A binder to this site on the C-type lysozyme inhibitor domain-containing protein from Enterobacteriaceae faced a mixed surface. Acidic and basic side chains lay among aromatic and aliphatic ones across strands and loops, so covering the nonpolar groups risked stripping water from their charged neighbors. Mutants of a 121-residue nanobody were ranked against this surface, each made from and compared with the best design so far. All structures and binding outcomes were computed, and none came from an assay.

Target sequence: MRKITLLLAALSFSLLADTRIYQCDMTVSQVKNDQISRPTKADFGALVVDSGDQFYVVRGDDVLSSPYLAKRNGKLVGVGEDELIYNKSHDVYGVHSKNQSFFFDGCKEVG

Starting nanobody: QVQLVESGGALVQPGGSLRLSCAASGFSVSSYRMRWYRQAPGKEREWVAGISASSGNTKYEDSVKGRFTISRDDARNTVYLQMNSLKPEDTAVYYCAKAVFSFDPVDDDYWGQGTQVTVSS

Modelled complex:
């Protein structure tokens, strides 16, 4: 709740910056020995707050914040201070670690 | 072998409508995120619309929202772009794409050959 409140307060400063909020499905793949497993859909999704060159994923009390993203091959990609890889490509978002990849897709705008 | 063949591009007047088709082979359109892109002369390619594999939910670039509709027909293995209220700014080559999304930025979508849409008075 506190993290979600802080995120919403930050969004009020960026309402004029064309920020959009989506409800997305979340799928998870395991990564072992540089191989990625077939994705498994989680029981619940996540909110994705997209300000264009950054995005935030809100899942329960957990908030994952991308860095400013750079454009590579039509995709926006960055490595956060948490050492996770964040990427997005128009209608899908990803947050990736050594062990897992989270994908946020099937996104539908809230409101 | 993945193939995407776009069709339906034409010359239309402003305010007109057009439906593009993308016949896919080598994969099932229901199993992958599918997209439309466009490229006007002298401009970079831009994403127009996408349809998710998981839920069939659609998303649109702001300038086409409310005017364009992406859909798919799983039985015909075909993706469509219905374009209404066409404007001269919509003039471009339109490409169908099978989306590829991974943590590796060198991965790219698979592209069709494109179909020309021209909106001119």

Residues were numbered sequentially along each chain, not by an antibody scheme, and all mutations were in the binder. In the starting model, binder R33 and R35 in CDR1 formed salt bridges with target D91, and binder W47 in the framework lay against target H90 and D91. CDR2 reached target Y22 and G106, while CDR3 covered the strands bearing target N87, V92 and F103.

D108I, placed in the starting design, seemed favorable to predicted binding and was carried forward. The CDR3 aspartate had only grazed target K75, and the isoleucine made no lasting target contact. Elsewhere, binder F101 left target N87 and gained target R38 and P39, and the backbone of binder F103 formed a hydrogen bond to target N87. Bonds from binder R35 to the target S89 backbone and from binder S54 to target D105 were lost. The benefit was probably indirect, through the conformation of CDR3.

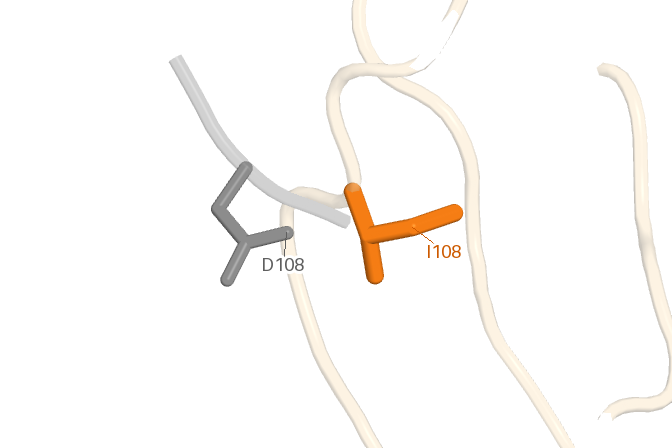
D108I is shown with the old binder laid onto the new pose, the old side chain gray and the new one orange; target residues, blue in close-ups, were too distant to draw. In every panel, a dashed line is a polar contact in that particular model; some don't hold up in repeat predictions, and the text doesn't count them.

The predicted affinity conferred by F101M trailed that of the best design so far. The CDR3 phenylalanine had rested on target R38 and P39, whereas methionine met target F103 in a shifted pose. Binder N57 changed hydrogen-bond partners, and binder K59 lost target Y22 and Y93. A flexible chain may have positioned the binder less well than a rigid ring.

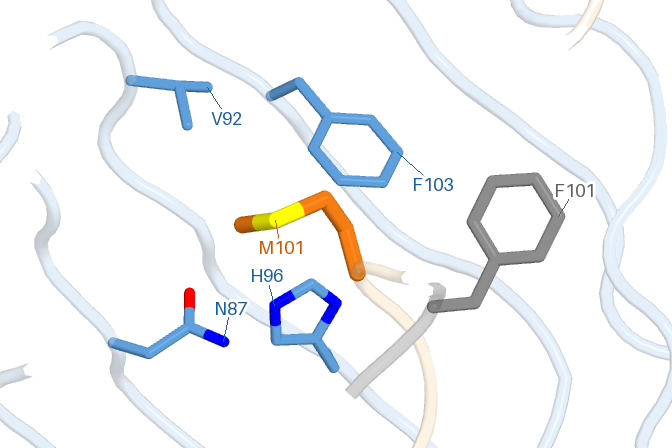
F101M is shown with target N87, V92, H96 and F103, the old binder laid onto the new pose.

S102M was modeled next and appeared to impair binding. Both residues made only glancing contact from CDR3 with target I36 and F103, and methionine also brushed target H96. Despite some gains elsewhere, binder F101, P105 and V106 lost their packing against target R38, S89 and K75, respectively. The longer side chain may have disturbed the loop without finding a close fit of its own.

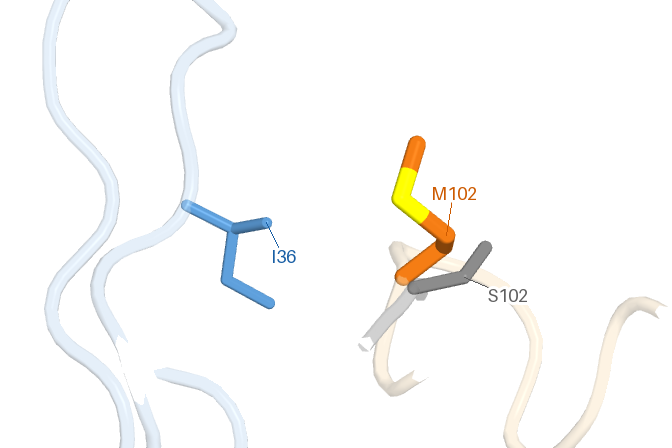
S102M is shown with target I36.

P105W, compared with the best design so far, was predicted to enhance affinity and was retained. The CDR3 proline had lain against target N87, K88, S89 and V92, while tryptophan covered target K75, N87 and S89. Binder F101 exchanged target R38 for V92 and F103, and binder R35 recovered its bond to the target S89 backbone. An indole can lie favorably along a lysine side chain, although releasing proline's backbone constraint may also have helped.

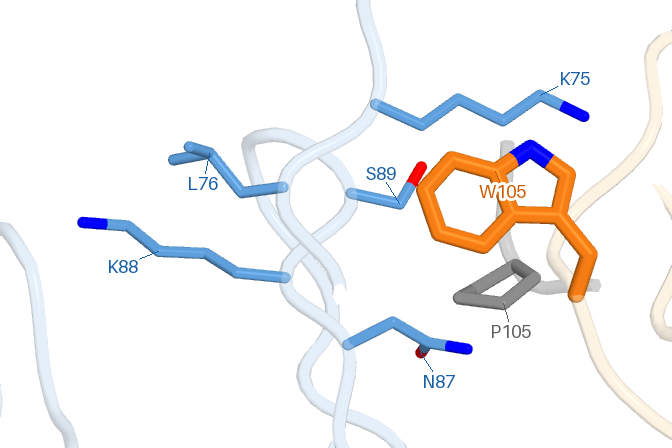
P105W is shown with target K75, L76, N87, K88 and S89, the old binder laid onto the new pose.

The D104G mutant gave a loss in predicted affinity. Glycine kept this CDR3 position's backbone hydrogen bond to target N87 and replaced packing against target H96 with another backbone bond. However, neighboring binder F103 lost its backbone bonds to target H96 and S101. The added freedom of glycine plausibly loosened a segment that engaged the target through its main chain.

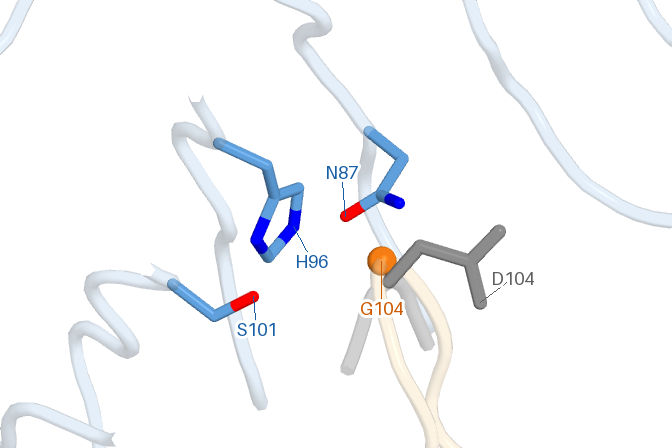
D104G is shown with target N87, H96 and S101.

The S52T+F101Q mutant was computed to bind far less well than the best design so far. Binder S52 in CDR2 had skimmed target D105 and G106, and binder F101 had packed against target P39, V92, F103 and D105. The mutant could not be placed reliably on the target. A polar amide would be expected to suit that largely nonpolar patch poorly, but the effects of the two mutations were not separated.

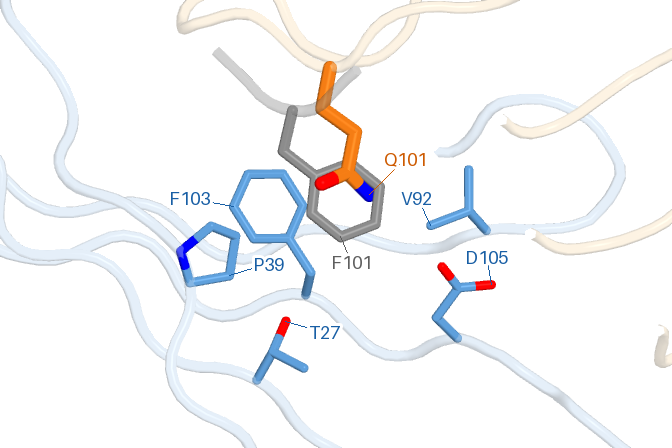
F101Q is shown with target T27, P39, V92, F103 and D105.

R35K, placed in the best design so far, seemed highly unfavorable to predicted binding. The CDR1 arginine had formed a salt bridge with target D91 and hydrogen bonds to the side chain and backbone of target S89. With lysine, no dependable pose emerged. Because the charge was conserved, the site probably depended on the reach and multiple hydrogen-bond donors of the guanidinium group.

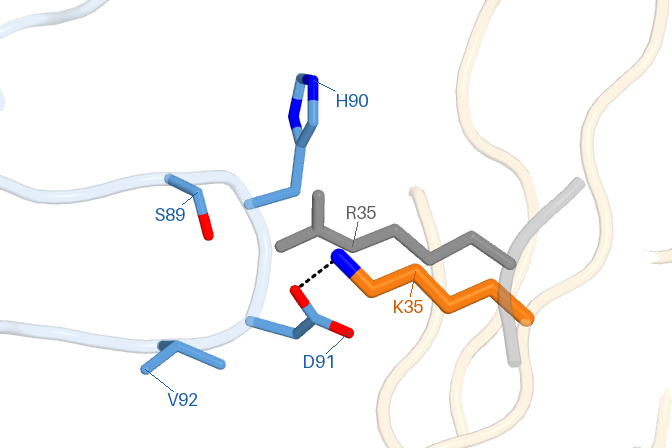
R35K is shown with target S89, H90, D91 and V92.

The predicted affinity conferred by K59M+W105D far exceeded that of the best design so far, and both mutations were carried forward. In CDR2, methionine kept the lysine's packing against target Y22 and D91 but gave up hydrogen bonds to target Y93 and the H90 backbone. In CDR3, aspartate relinquished the tryptophan's contacts with target N87 and S89 but stayed against target K75, now in a salt bridge. The backbone of binder V106 also bonded to that lysine. Charge pairing at binder position 105 and a lower cost of desolvation at 59 were both plausible contributors, and neither could be credited alone.

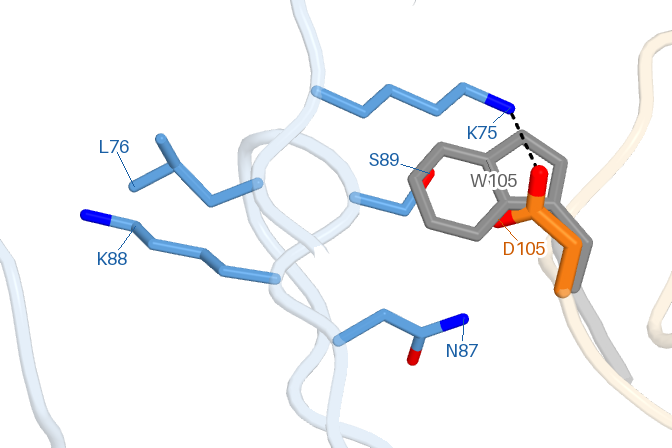
W105D is shown with target K75, L76, N87, K88 and S89.

D104G+V106A was modeled next and appeared to impair binding severely. Glycine lost the aspartate's backbone bond to target N87. The valine, also in CDR3, had bonded through its backbone to target K75 and packed against target S89, V92 and F103, of which alanine retained only V92. Binder F103 and D105 lost contacts too. D104G had already been unfavorable in an earlier background, and the smaller side chain at 106 may have added to the cost.

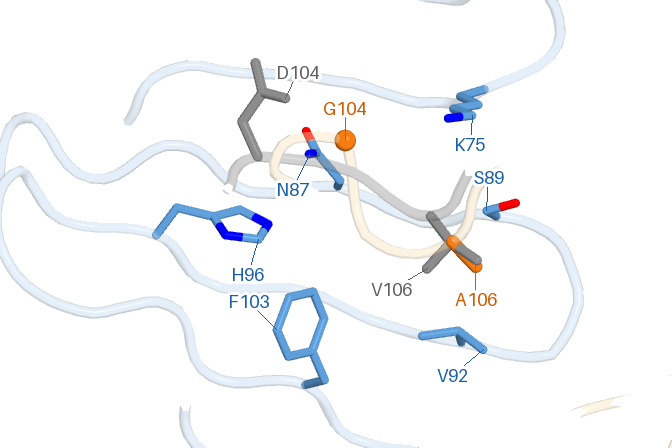
D104G+V106A is shown with target K75, N87, S89, V92, H96 and F103.

R35K+G50F, compared with the best design so far, was predicted to reduce affinity greatly. Binder R35 had engaged target S89, H90 and D91, and binder G50 in CDR2 had lain just within reach of target D91. No trustworthy pose was obtained for the mutant. Phenylalanine may have crowded this region, but R35K alone had produced a similar result, leaving the effect of G50F unknown.

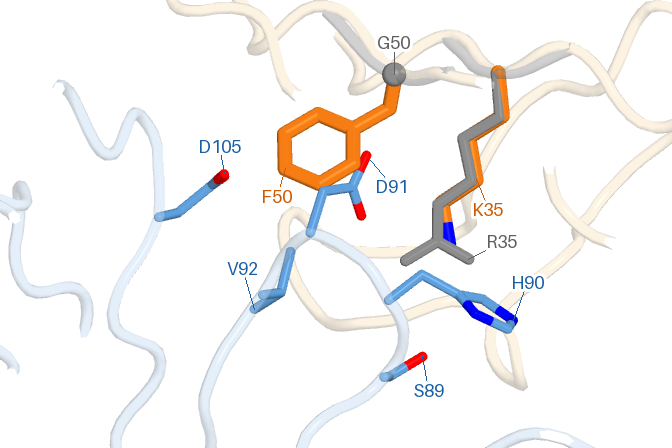
R35K+G50F is shown with target S89, H90, D91, V92 and D105, the mutant laid onto the earlier design's pose.

The M59F mutant gave a large loss in predicted affinity. Phenylalanine kept the methionine's contacts with target Y22 and D91 and added target C107, so local packing did not explain the result. In CDR3, new side-chain interactions appeared, but backbone bonds from binder D104 to target N87 and from binder V106 to target K75 disappeared. The rigid ring may have altered how the whole binder sat.

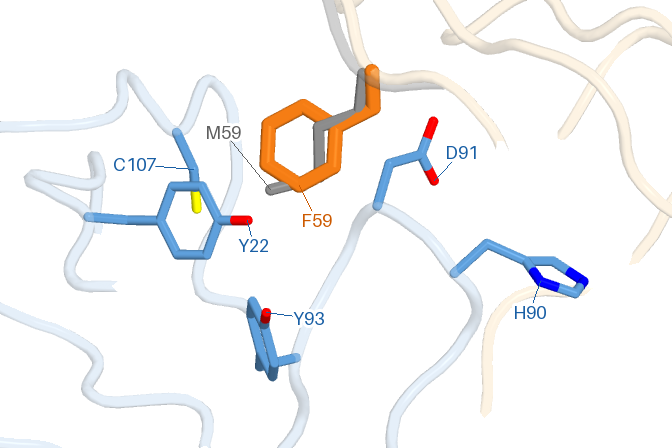
M59F is shown with target Y22, H90, D91, Y93 and C107.

The F103L mutant was computed to bind about as well as the best design so far and was not adopted. Leucine preserved this CDR3 position's packing against target V31 and D34. The phenylalanine's backbone bonds to target H96 and S101 were no longer seen, while binder D104 gained contact with target H96. An aliphatic side chain apparently served here as well as an aromatic one, and those backbone bonds seemed dispensable in this setting.

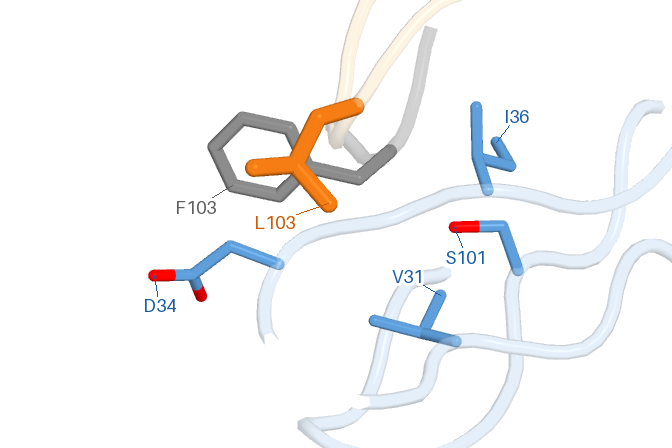
F103L is shown with target V31, D34, I36 and S101.

S102T, placed in the best design so far, seemed inconsequential for predicted binding, and serine was kept. Both residues only brushed target I36, S101 and F103, and a new salt bridge between binder D107 and target K75 brought no evident advantage. Taken with S102M, this suggested a preference for a small polar residue.

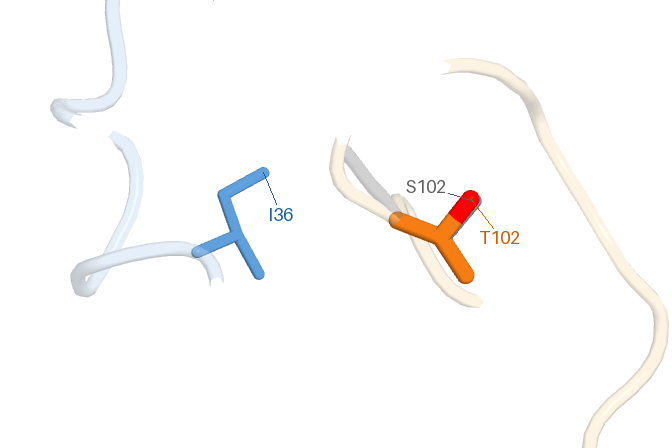
S102T is shown with target I36.

The predicted affinity conferred by F101V fell far below that of the best design so far. Valine still touched target P39 and F103 but lacked the phenylalanine's contact with target D105, and a backbone bond to target H96 passed from binder F103 to binder D104. Hydrophobicity alone appeared insufficient, perhaps because the short, branched side chain could not fill the space occupied by the ring.

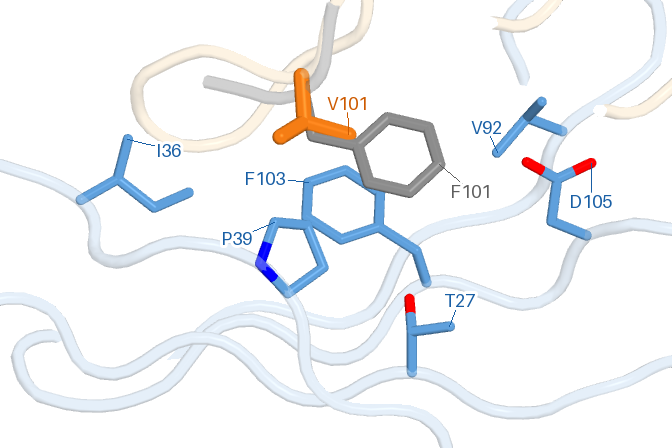
F101V is shown with target T27, I36, P39, V92, F103 and D105.

N57R was modeled next and appeared to impair binding. Arginine retained the CDR2 asparagine's packing against target G106 and the hydrogen bond to its backbone, and added a salt bridge with target D25. Among several changes in CDR3, the backbone of binder D104 switched from target N87 to H96. The contacts gave no clear explanation, although ordering and desolvating a long charged side chain can cost more than a salt bridge returns.

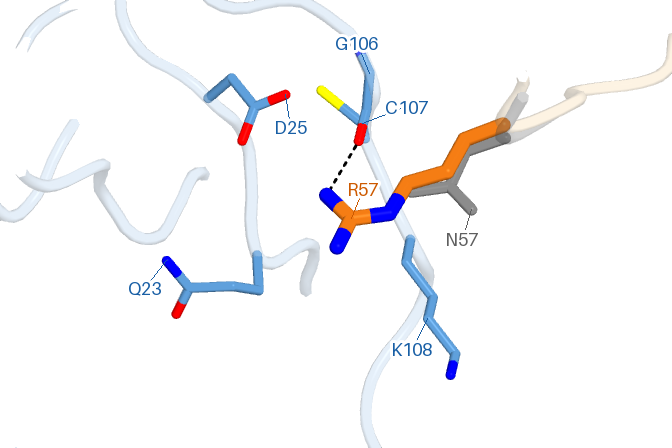
N57R is shown with target Q23, D25, G106, C107 and K108.

M59K+V106A, compared with the best design so far, was predicted to reduce affinity sharply. Lysine kept the contacts with target Y22 and D91, and also met target H90 and bonded to its backbone. Alanine lost the valine's packing against target S89, V92 and F103 and merely grazed target K75. Binder F101 and F103 also lost contacts. Both mutants containing V106A thus fared much worse, consistent with a packing role for valine, but that mutation was never examined alone and the restored lysine may have contributed.

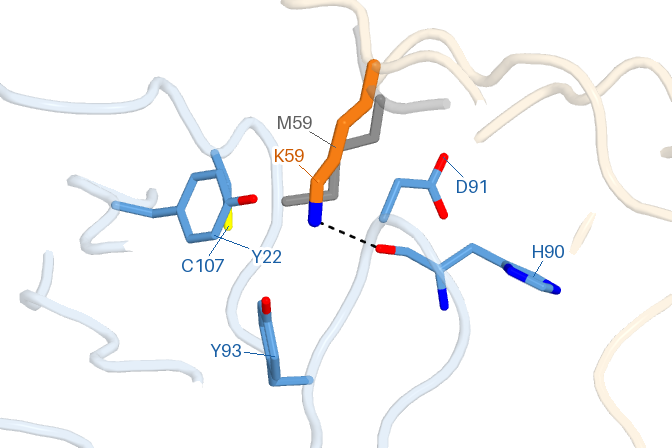
M59K is shown with target Y22, H90, D91, Y93 and C107.

The F101W mutant gave a large loss in predicted affinity. Like valine, tryptophan kept the phenylalanine's contacts with target P39 and F103 but lost target D105, and a salt bridge from binder D107 to target K75 did not compensate. With both smaller and larger side chains disfavored, the patch seemed to select for the shape of a phenyl ring.

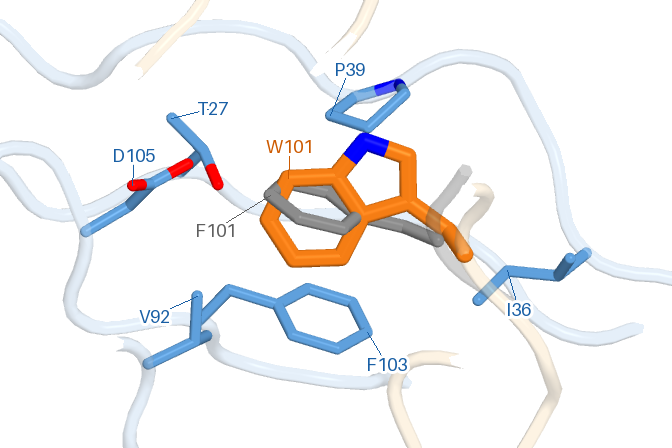
F101W is shown with target T27, I36, P39, V92, F103 and D105.

The best design overall was K59M+P105D+D108I relative to the start, with position 105 having passed through tryptophan. It ranked far above the starting nanobody, and its interface was predicted with confidence.

Final nanobody: QVQLVESGGALVQPGGSLRLSCAASGFSVSSYRMRWYRQAPGKEREWVAGISASSGNTMYEDSVKGRFTISRDDARNTVYLQMNSLKPEDTAVYYCAKAVFSFDDVDIDYWGQGTQVTVSS

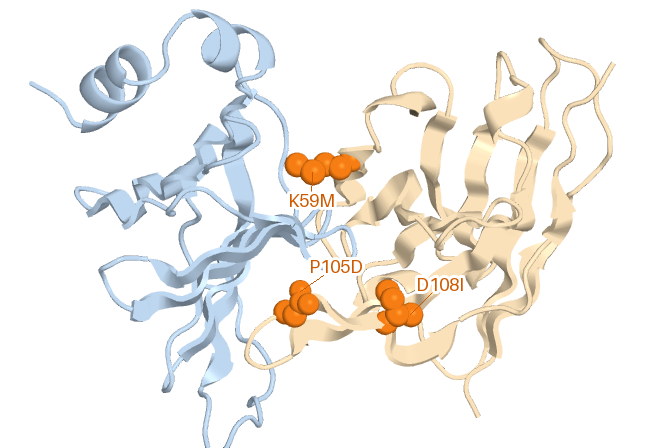
The whole final complex is shown with the target pale blue, the binder pale orange and the side chains that differ from the start as orange spheres.

Taken together, the predictions favored a binder that held the region of target S89 to V92 with R33, R35 and W47, although only R35 of these was varied. In CDR3 they favored phenylalanine at 101 against target P39, F103 and D105, a small polar residue at 102, phenylalanine or leucine at 103, and aspartate over glycine at 104. Isoleucine was preferred to aspartate at binder position 108, apparently indirectly. Support for binder M59 against target Y22, binder D105 paired with target K75, and binder V106 over target V92 and F103 came from paired mutations. The changes to avoid, on these predictions, were lysine at 35, arginine at 57, phenylalanine at 59, methionine at 102, glycine at 104 and every replacement tried at 101. An added contact or salt bridge was not enough by itself, and the modeled site appeared to reward side chains whose shape fitted as well as their chemistry.